# Shaping a helical minibinder against a cyanobacterial transposase family protein

The binder covers a largely hydrophobic patch on a transposase family protein from Cyanophyceae. A helix near the target's N-terminus forms one side, aromatic and aliphatic side chains from its strands form the other, and loops add polar and charged groups around the rim.

Target sequence: MPSNPLLHFITKLINIEDIKVVNYDFITDDEIVIEIQNQSKVSQCPHCGKTTNKTHQNHWYMVRDIPMSDYQVIFKVNRRQLKCTECHQVFSEKLSFVKTRRTYTKRLAMKVIKEV

The 82-residue minibinder starts as: SYHYLRKIIDALRSAISFAKSERDKIPGLRRLLIEFRRMLKKFEKAVEEKEKDEEYLARLVYDYHKLSFELMRIHSRFMKSQ

Co-folded model of the target and the binder:
């Protein structure tokens, strides 16, 4: 396990709002998986607008990001599904750095568009 | 904008603090500490002088990522050797 000071640096290196790096591992010589935690405690229900932090379940979610130097960067996040305390609908917590249902970060999408 | 460069400066200070505390324990970290300090000065100068050469700034950011990965790799190798 990397030390807390190193993880603190990597959290800053990644430079994504509301996330904390909790681990990393090199998959190959050129690929790195960085495990992150979403730091937002509450999410707004998309059905009724009320906020909640009631966890229903969790799923691992993999998101590709912009390569760093020559390394391929993959985020691994334990994404919460929440249950609204008002309307009882289940929904996935929003991740600010990825658009709904995408497996790549918004900044990677922006890079691809600019290279046209 | 210089906002991103200031974030990099903050991150570089964290990398330097880590490297200073571990330089005698992890092979190769003394050299990386020197390189991080040189890089910090380059980013600080770029912000102070409002550097406008976009190609030069892109090169600095690329070098920052490269050096950061070297730190992560050296640490990963050290932990596996324990």
């Amino acid at each position: 396990m990397p030390s807390n000071p190193l993880l603190h640096f990597i959290t800053k290196l990644i430079n994504i709002e509301d996330i904390k790096v909790v681990n990393y591992d090199f998959i190959t010589d050129d690929e790195i998986v960085i495990e992150i935690q979403n730091q937002s405690k509450v999410s707004q229900c998309p059905h009724c607008g009320k906020t909640t932090n009631k966890t229903h379940q969790n799923h691992w979610y993999m998101v590709r990001d912009i390569p760093m130097s020559d390394y391929q960067v993959i985020f691994k996040v334990n994404r919460r599904q929440l249950k609204c305390t008002e309307c009882h609908q289940v929904f996935s917590e929003k991740l600010s750095f990825v658009k709904t249902r995408r497996t790549y970060t918004k900044r990677l999408a922006m890079k691809v568009i600019k290279e046209v | 904008s210089y906002h991103y460069l200031r974030k990099i400066i903050d991150a570089l200070r964290s990398a330097i603090s880590f490297a200073k505390s571990e330089r005698d324990k992890i092979p190769g970290l003394r050299r990386l500490l020197i390189e991080f300090r040189r890089m910090l000065k380059k980013f600080e100068k770029a912000v102070e002088e409002k550097e406008k050469d976009e190609e030069y700034l892109a090169r600095l950011v690329y070098d920052y990522h490269k050096l950061s990965f070297e730190l992560m790799r050296i640490h990963s190798r050290f932990m596996k050797s324990q």

All the structures and binding effects described here are computed predictions, and none has been measured.

At the start, binder helix 1 lies along the target helix, with A11, S14 and A15 against target F9. Helix 3 sets F69 and M72 into the patch around target F26 and I32. Each round mutates the current lead, which is the best design so far. Target residues are labelled as such, and all others belong to the binder.

## The target helix and the hydrophobic patch

Round 1, S14->Q/F69->E, is predicted to destabilize the complex severely. F69 rests against target F26, I32, M68 and Y71. Of these, the glutamate keeps only target M68, and it makes new hydrogen bonds to target S69. Q14 gives up the serine's hydrogen bond to target K12, and the salt bridge from D10 to that lysine also goes. Putting a charge in place of a well-packed ring is the likeliest cause, although the two mutations are not separated.

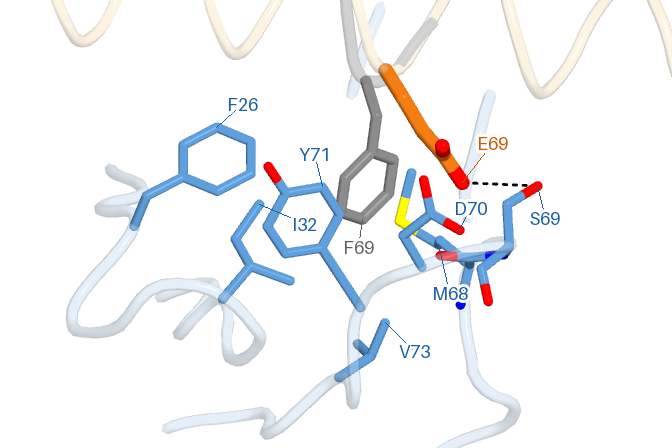
F69->E beside target F26, I32, M68, S69 and Y71, with the old side chain in gray, the new one in orange and target residues in blue. Each close-up shows one of several predicted models, with close polar atoms joined by dashes; the description keeps to bonds found in a majority of the models.

In round 2, S14->D is predicted to leave binding about the same. The aspartate stays against target F9, hydrogen bonds to target H8 and replaces the serine's hydrogen bond to target K12 with a salt bridge. Elsewhere Y64 reaches target F9, while M72 loses target I32. The gains may be offset by that loss, or by the cost of stripping water from a carboxylate.

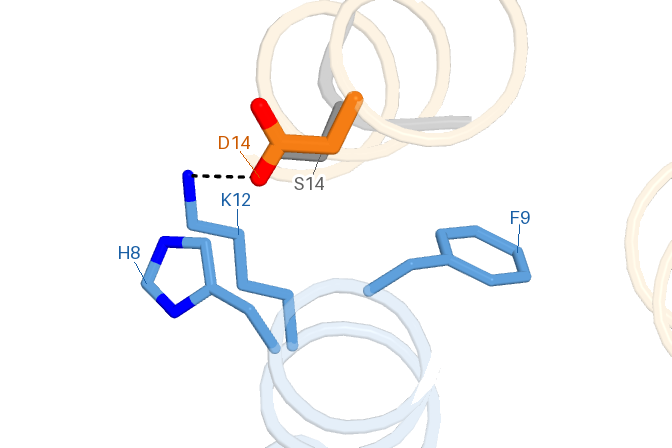
S14->D with target H8, F9 and K12.

Round 3 tries S76->G, with no clear change in predicted binding. The serine touches target F26, whereas the glycine only grazes target Y24, so this small contact seems to contribute little.

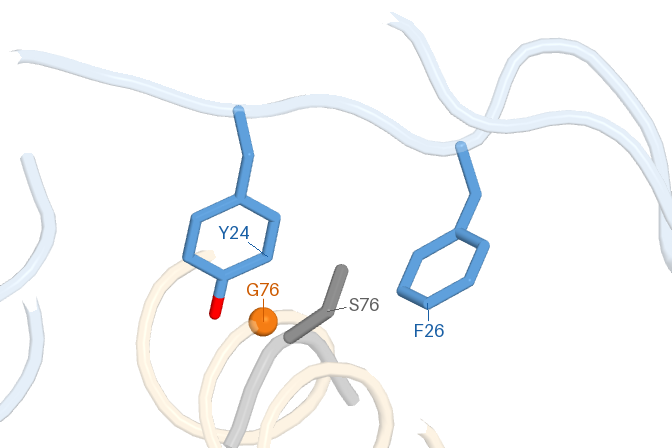
S76->G near target Y24 and F26.

S14->Y, in round 4, is also predicted to be neutral. The ring lies against target H8, F9 and K12 without the serine's hydrogen bond. Y64 again reaches target F9, and D10 no longer packs against target K12. Position 14 apparently has room for quite different side chains.

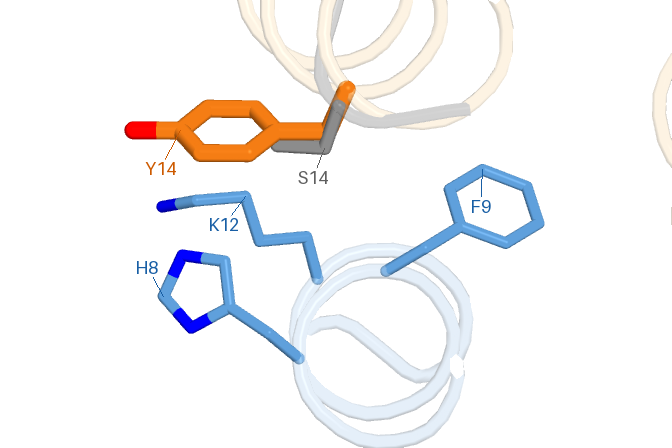
S14->Y alongside target H8, F9 and K12.

Round 5 pairs Y62->L/S68->F and is predicted to weaken binding sharply. In the current lead, Y62 hydrogen bonds to target S69 and D70, and the small S68 sits against target F9 and L13. The variant cannot be placed reliably on the target, so its contacts are unknown. Leucine cannot make those hydrogen bonds, and phenylalanine may be too bulky for its site, so either could be responsible. The starting design remains the current lead.

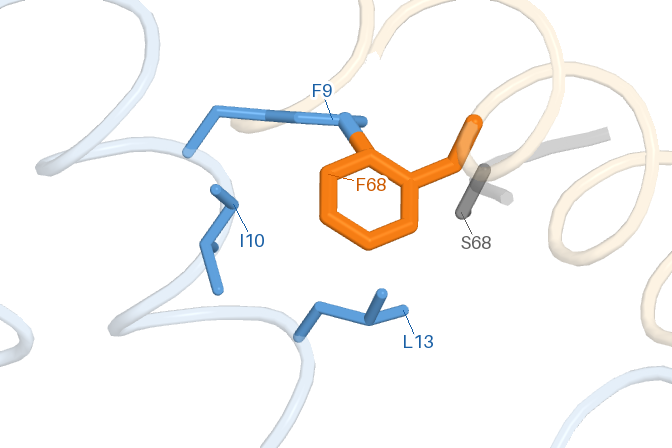
S68->F facing target F9, I10 and L13.

Round 6, S14->D/H75->E, is predicted to strengthen binding. D14 repeats its hydrogen bond to target H8 and its salt bridge with target K12, and Y64 picks up target F9. E75 keeps the histidine's contacts with target P2 and L6 and adds a hydrogen bond to target Y24. Since S14->D alone is neutral, the gain appears to need the glutamate, whether by itself or together with D14. Both mutations are carried forward in the new lead.

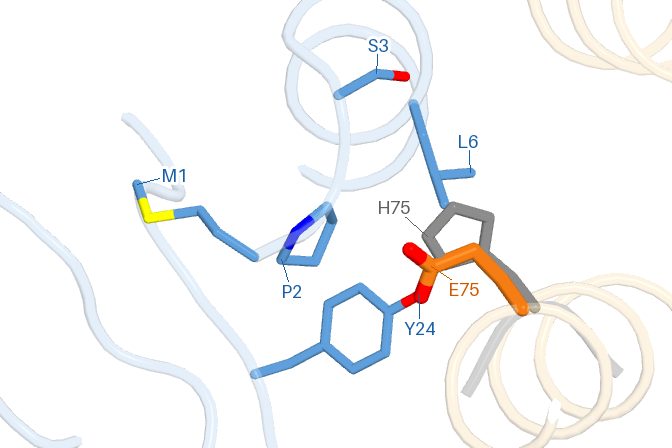
H75->E among target P2, L6 and Y24.

In round 7, A11->E/Y62->F is predicted to diminish binding greatly. A11 is tucked against target F9 and K12, while Y62 touches target S69 and hydrogen bonds to target D70. No trustworthy bound arrangement emerges for the variant, so any explanation is tentative. A long, charged side chain may not fit where the alanine's methyl sits, and phenylalanine lacks the tyrosine's hydroxyl.

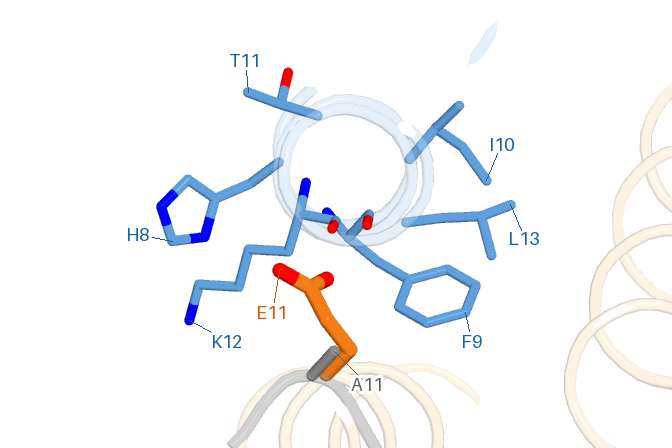
A11->E, with the variant laid onto the earlier design's pose, near target F9, K12 and L13.

Round 8 makes E75->L, which is predicted to destabilize the complex. Leucine still touches target L6 but loses target P2 and the hydrogen bond to target Y24, although M79 now contacts that proline. Neither histidine nor leucine makes this hydrogen bond, which supports the idea that it underlies the preference for glutamate. E75 stays.

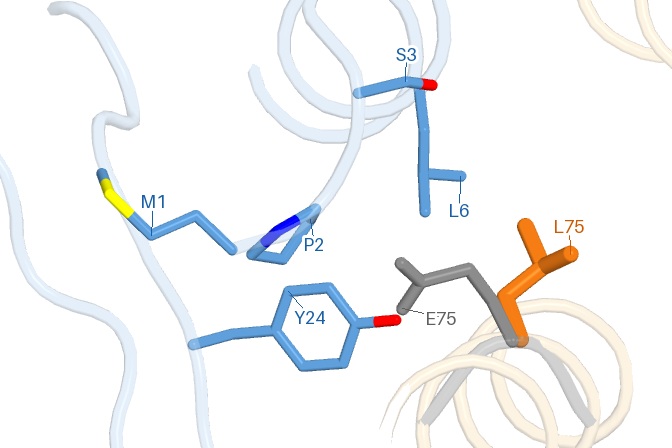
E75->L with target P2, L6 and Y24.

## Helix 2 and the polar rim

M39->L, in round 9, has no appreciable effect on predicted binding. The position is on helix 2, where neither side chain makes a lasting contact with the target. At the interface, F69 exchanges target F26 for target V73, one hydrophobic neighbour for another.

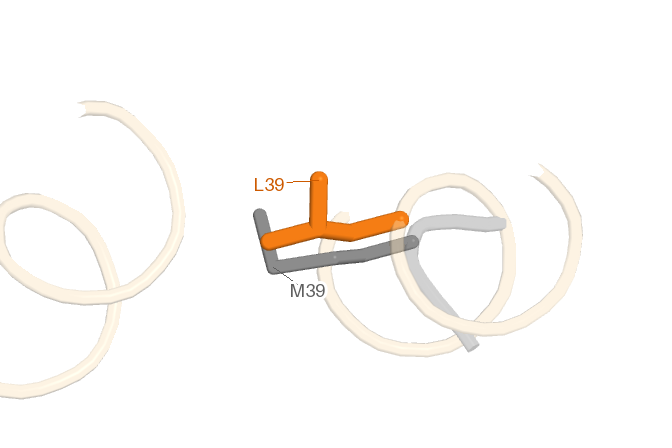
M39->L, with no target residue close enough to draw.

Round 10, K42->L, is likewise predicted to be neutral. Both the lysine and the leucine stay clear of the target on helix 2. Added packing between R73 and target Y71 brings no evident benefit.

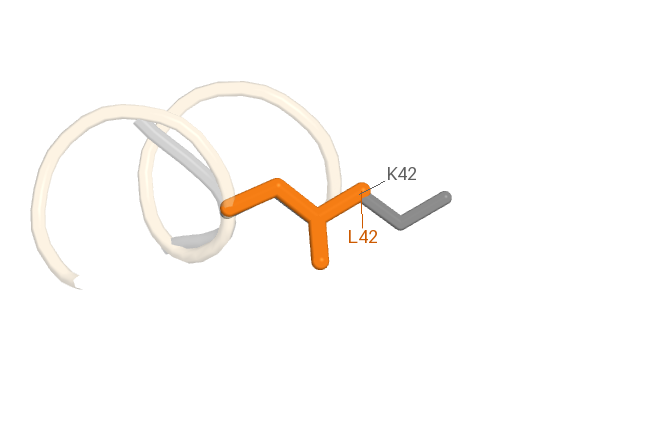
K42->L, with no target residue within drawing distance.

Round 11 combines D10->N/Y62->F, and predicted binding holds steady. N10 loses the salt bridge with target K12 and scarcely reaches it. F62 stays against target S69 but cannot hydrogen bond to target D70. Both polar links seem dispensable, perhaps because water competes for them at the rim. Tolerance of F62 here also points to A11->E as the likelier problem in round 7.

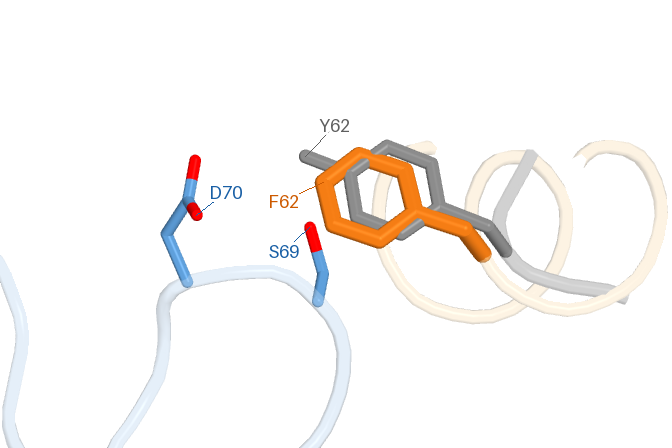
Y62->F beside target S69 and D70.

In round 12, K80->Q is predicted to leave the complex about as stable as before. The lysine, near the end of helix 3, forms a salt bridge with target D25, while the glutamine finds no regular partner. F69 also slips away from target F26. This looks like another peripheral ion pair of little net value, and the round 6 design is still the current lead.

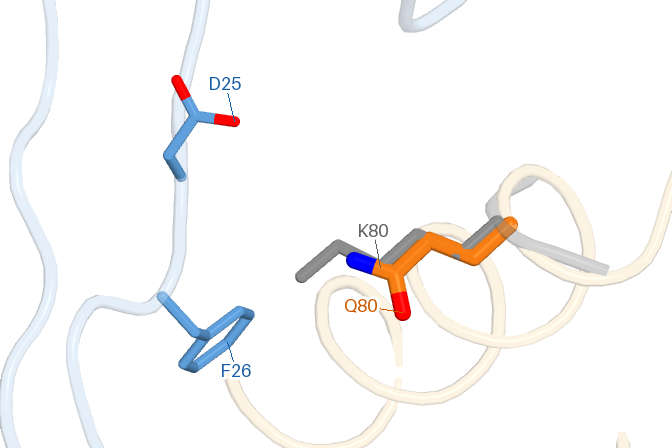
K80->Q near target D25 and F26.

## Helix 3, the loop it faces and positions off the interface

Round 13 introduces L67->P and is predicted to boost binding. Neither residue has a steady contact with the target, but the interface shifts. F69 gains target S69 and V73 while losing target F26, and Y4 reaches target N15. Y62 stops packing against target S69, and M72 loses its backbone hydrogen bond to target Y24.

Proline usually disrupts a helix because it has no amide hydrogen to donate. Here it may bend helix 3 and reseat its neighbours, though the contacts do not clearly explain the gain. This variant becomes the current lead.

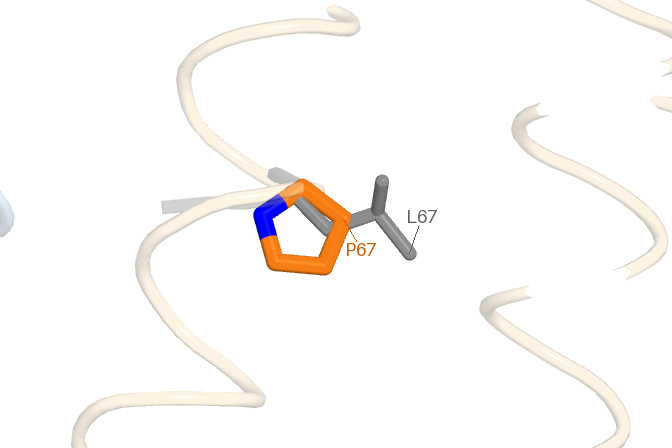
L67->P, with no target residue near enough to be shown.

Round 14, K45->R/I74->T, makes essentially no difference to predicted binding. Position 45 is on helix 2 and position 74 on helix 3, and neither engages the target consistently before or after mutation.

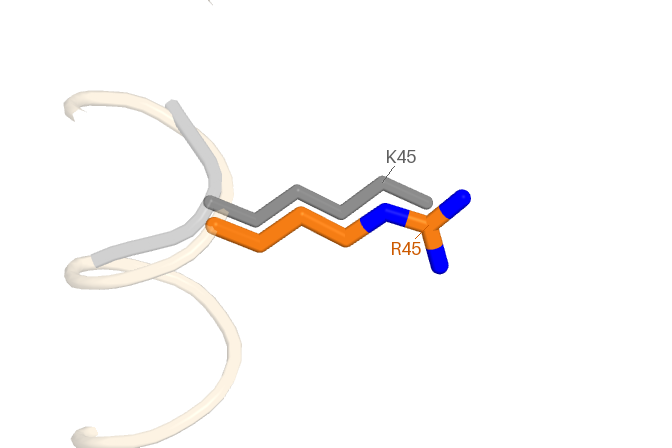
K45->R, with no target residue close enough to appear.

In round 15, E48->K/H65->E is predicted to weaken binding drastically. Position 48, on helix 2, stays off the interface. E65 touches target M68 as the histidine does, but Y64 loses target F9 and F69 loses target V73. A carboxylate may be poorly suited beside a methionine, on a loop that also carries the acidic target D70. The charge reversal at position 48 could contribute indirectly.

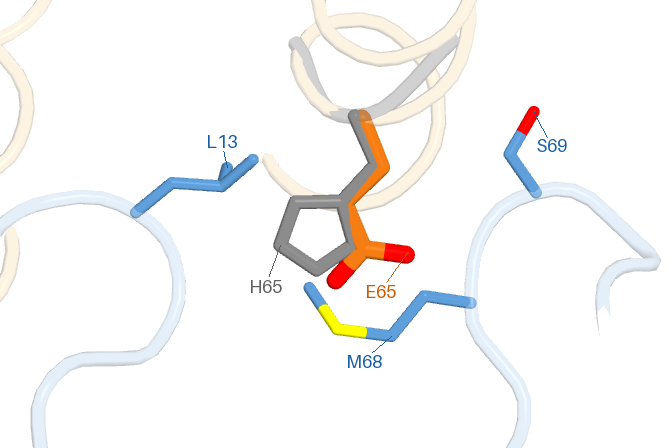
H65->E with target L13, M68 and S69.

Round 16, K45->R/H65->E, is predicted to diminish binding, though less severely than the previous pair. R45 makes no stable target contact and E65 still lies against target M68, so the contacts alone do not account for the loss. Suspicion falls on the glutamate that both variants share, and neither variant is kept.

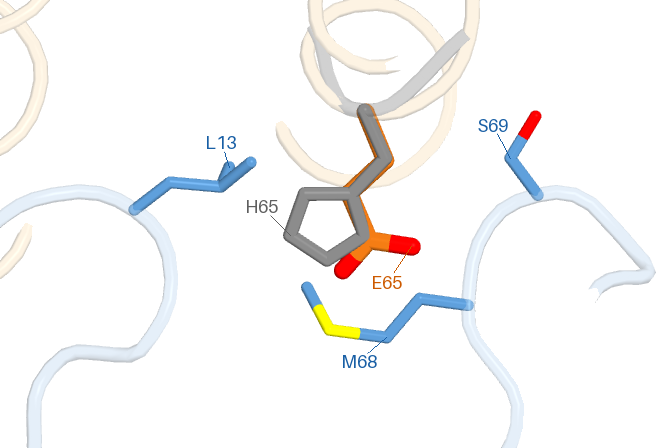
H65->E next to target L13, M68 and S69.

Round 17 tests K45->R alone, and predicted binding is effectively unchanged. Lysine and arginine are both positive, and neither holds on to the target. This singles out H65->E as the damaging mutation in round 16, and suggests that E48->K adds to the larger loss in round 15.

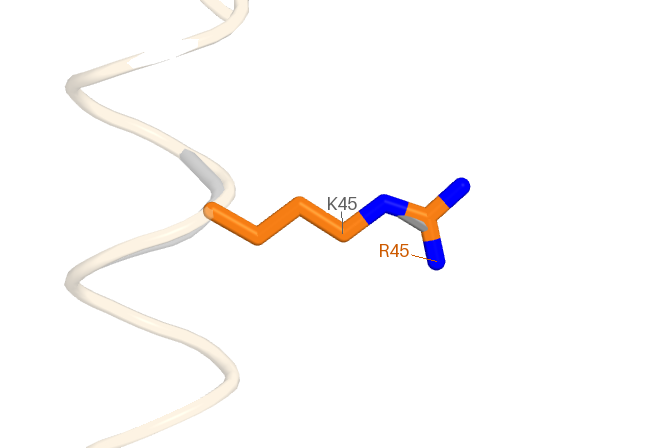
K45->R, shown without target residues because none is close enough.

## The interface as a whole

The best design overall is the round 13 lead, which carries S14->D/L67->P/H75->E. Together these mutations are predicted to stabilize the complex relative to the start, and the interface is modelled with confidence.

Final sequence: SYHYLRKIIDALRDAISFAKSERDKIPGLRRLLIEFRRMLKKFEKAVEEKEKDEEYLARLVYDYHKPSFELMRIESRFMKSQ

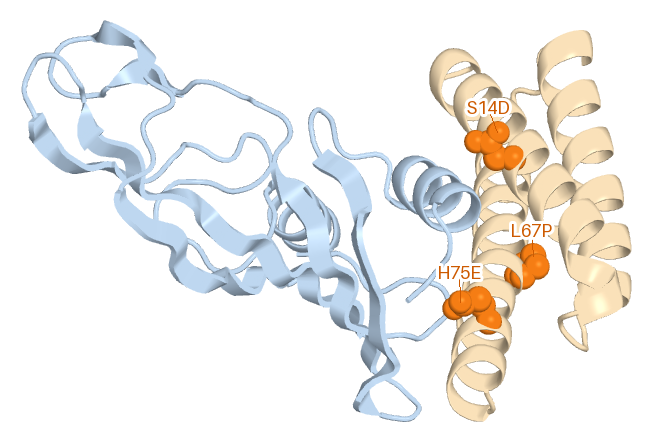
The whole final complex, with the target in pale blue, the binder in pale orange and the side chains that differ from the start as orange spheres.

The predictions favor a hydrophobic centre built on helix 3. F69 reaches target L13, I32, M68, Y71 and V73, while M72 covers target I10, Y24, F26 and I32. Around target F9, the small A11, A15 and S68 allow a close approach, flanked by Y64 and L71. Of these positions, only 11, 68 and 69 are mutated, always in pairs, so the case for the others rests on modelled contacts.

At the edge, the predictions favor glutamate at position 75, within hydrogen-bonding reach of target Y24. It comes with aspartate at 14, facing target H8 and K12, although serine and tyrosine do about as well there in the starting design. Proline at 67 is favored too, probably through an effect on shape that is specific to this scaffold. The salt bridges from positions 10 and 80, the hydroxyl at 62 and the side chain at 76 appear optional.

The predictions argue against glutamate at position 65, beside target M68. On the less direct evidence of paired mutations, they also argue against an acid in place of the ring at 69, and against bulky or charged replacements for the small residues at 11 and 68.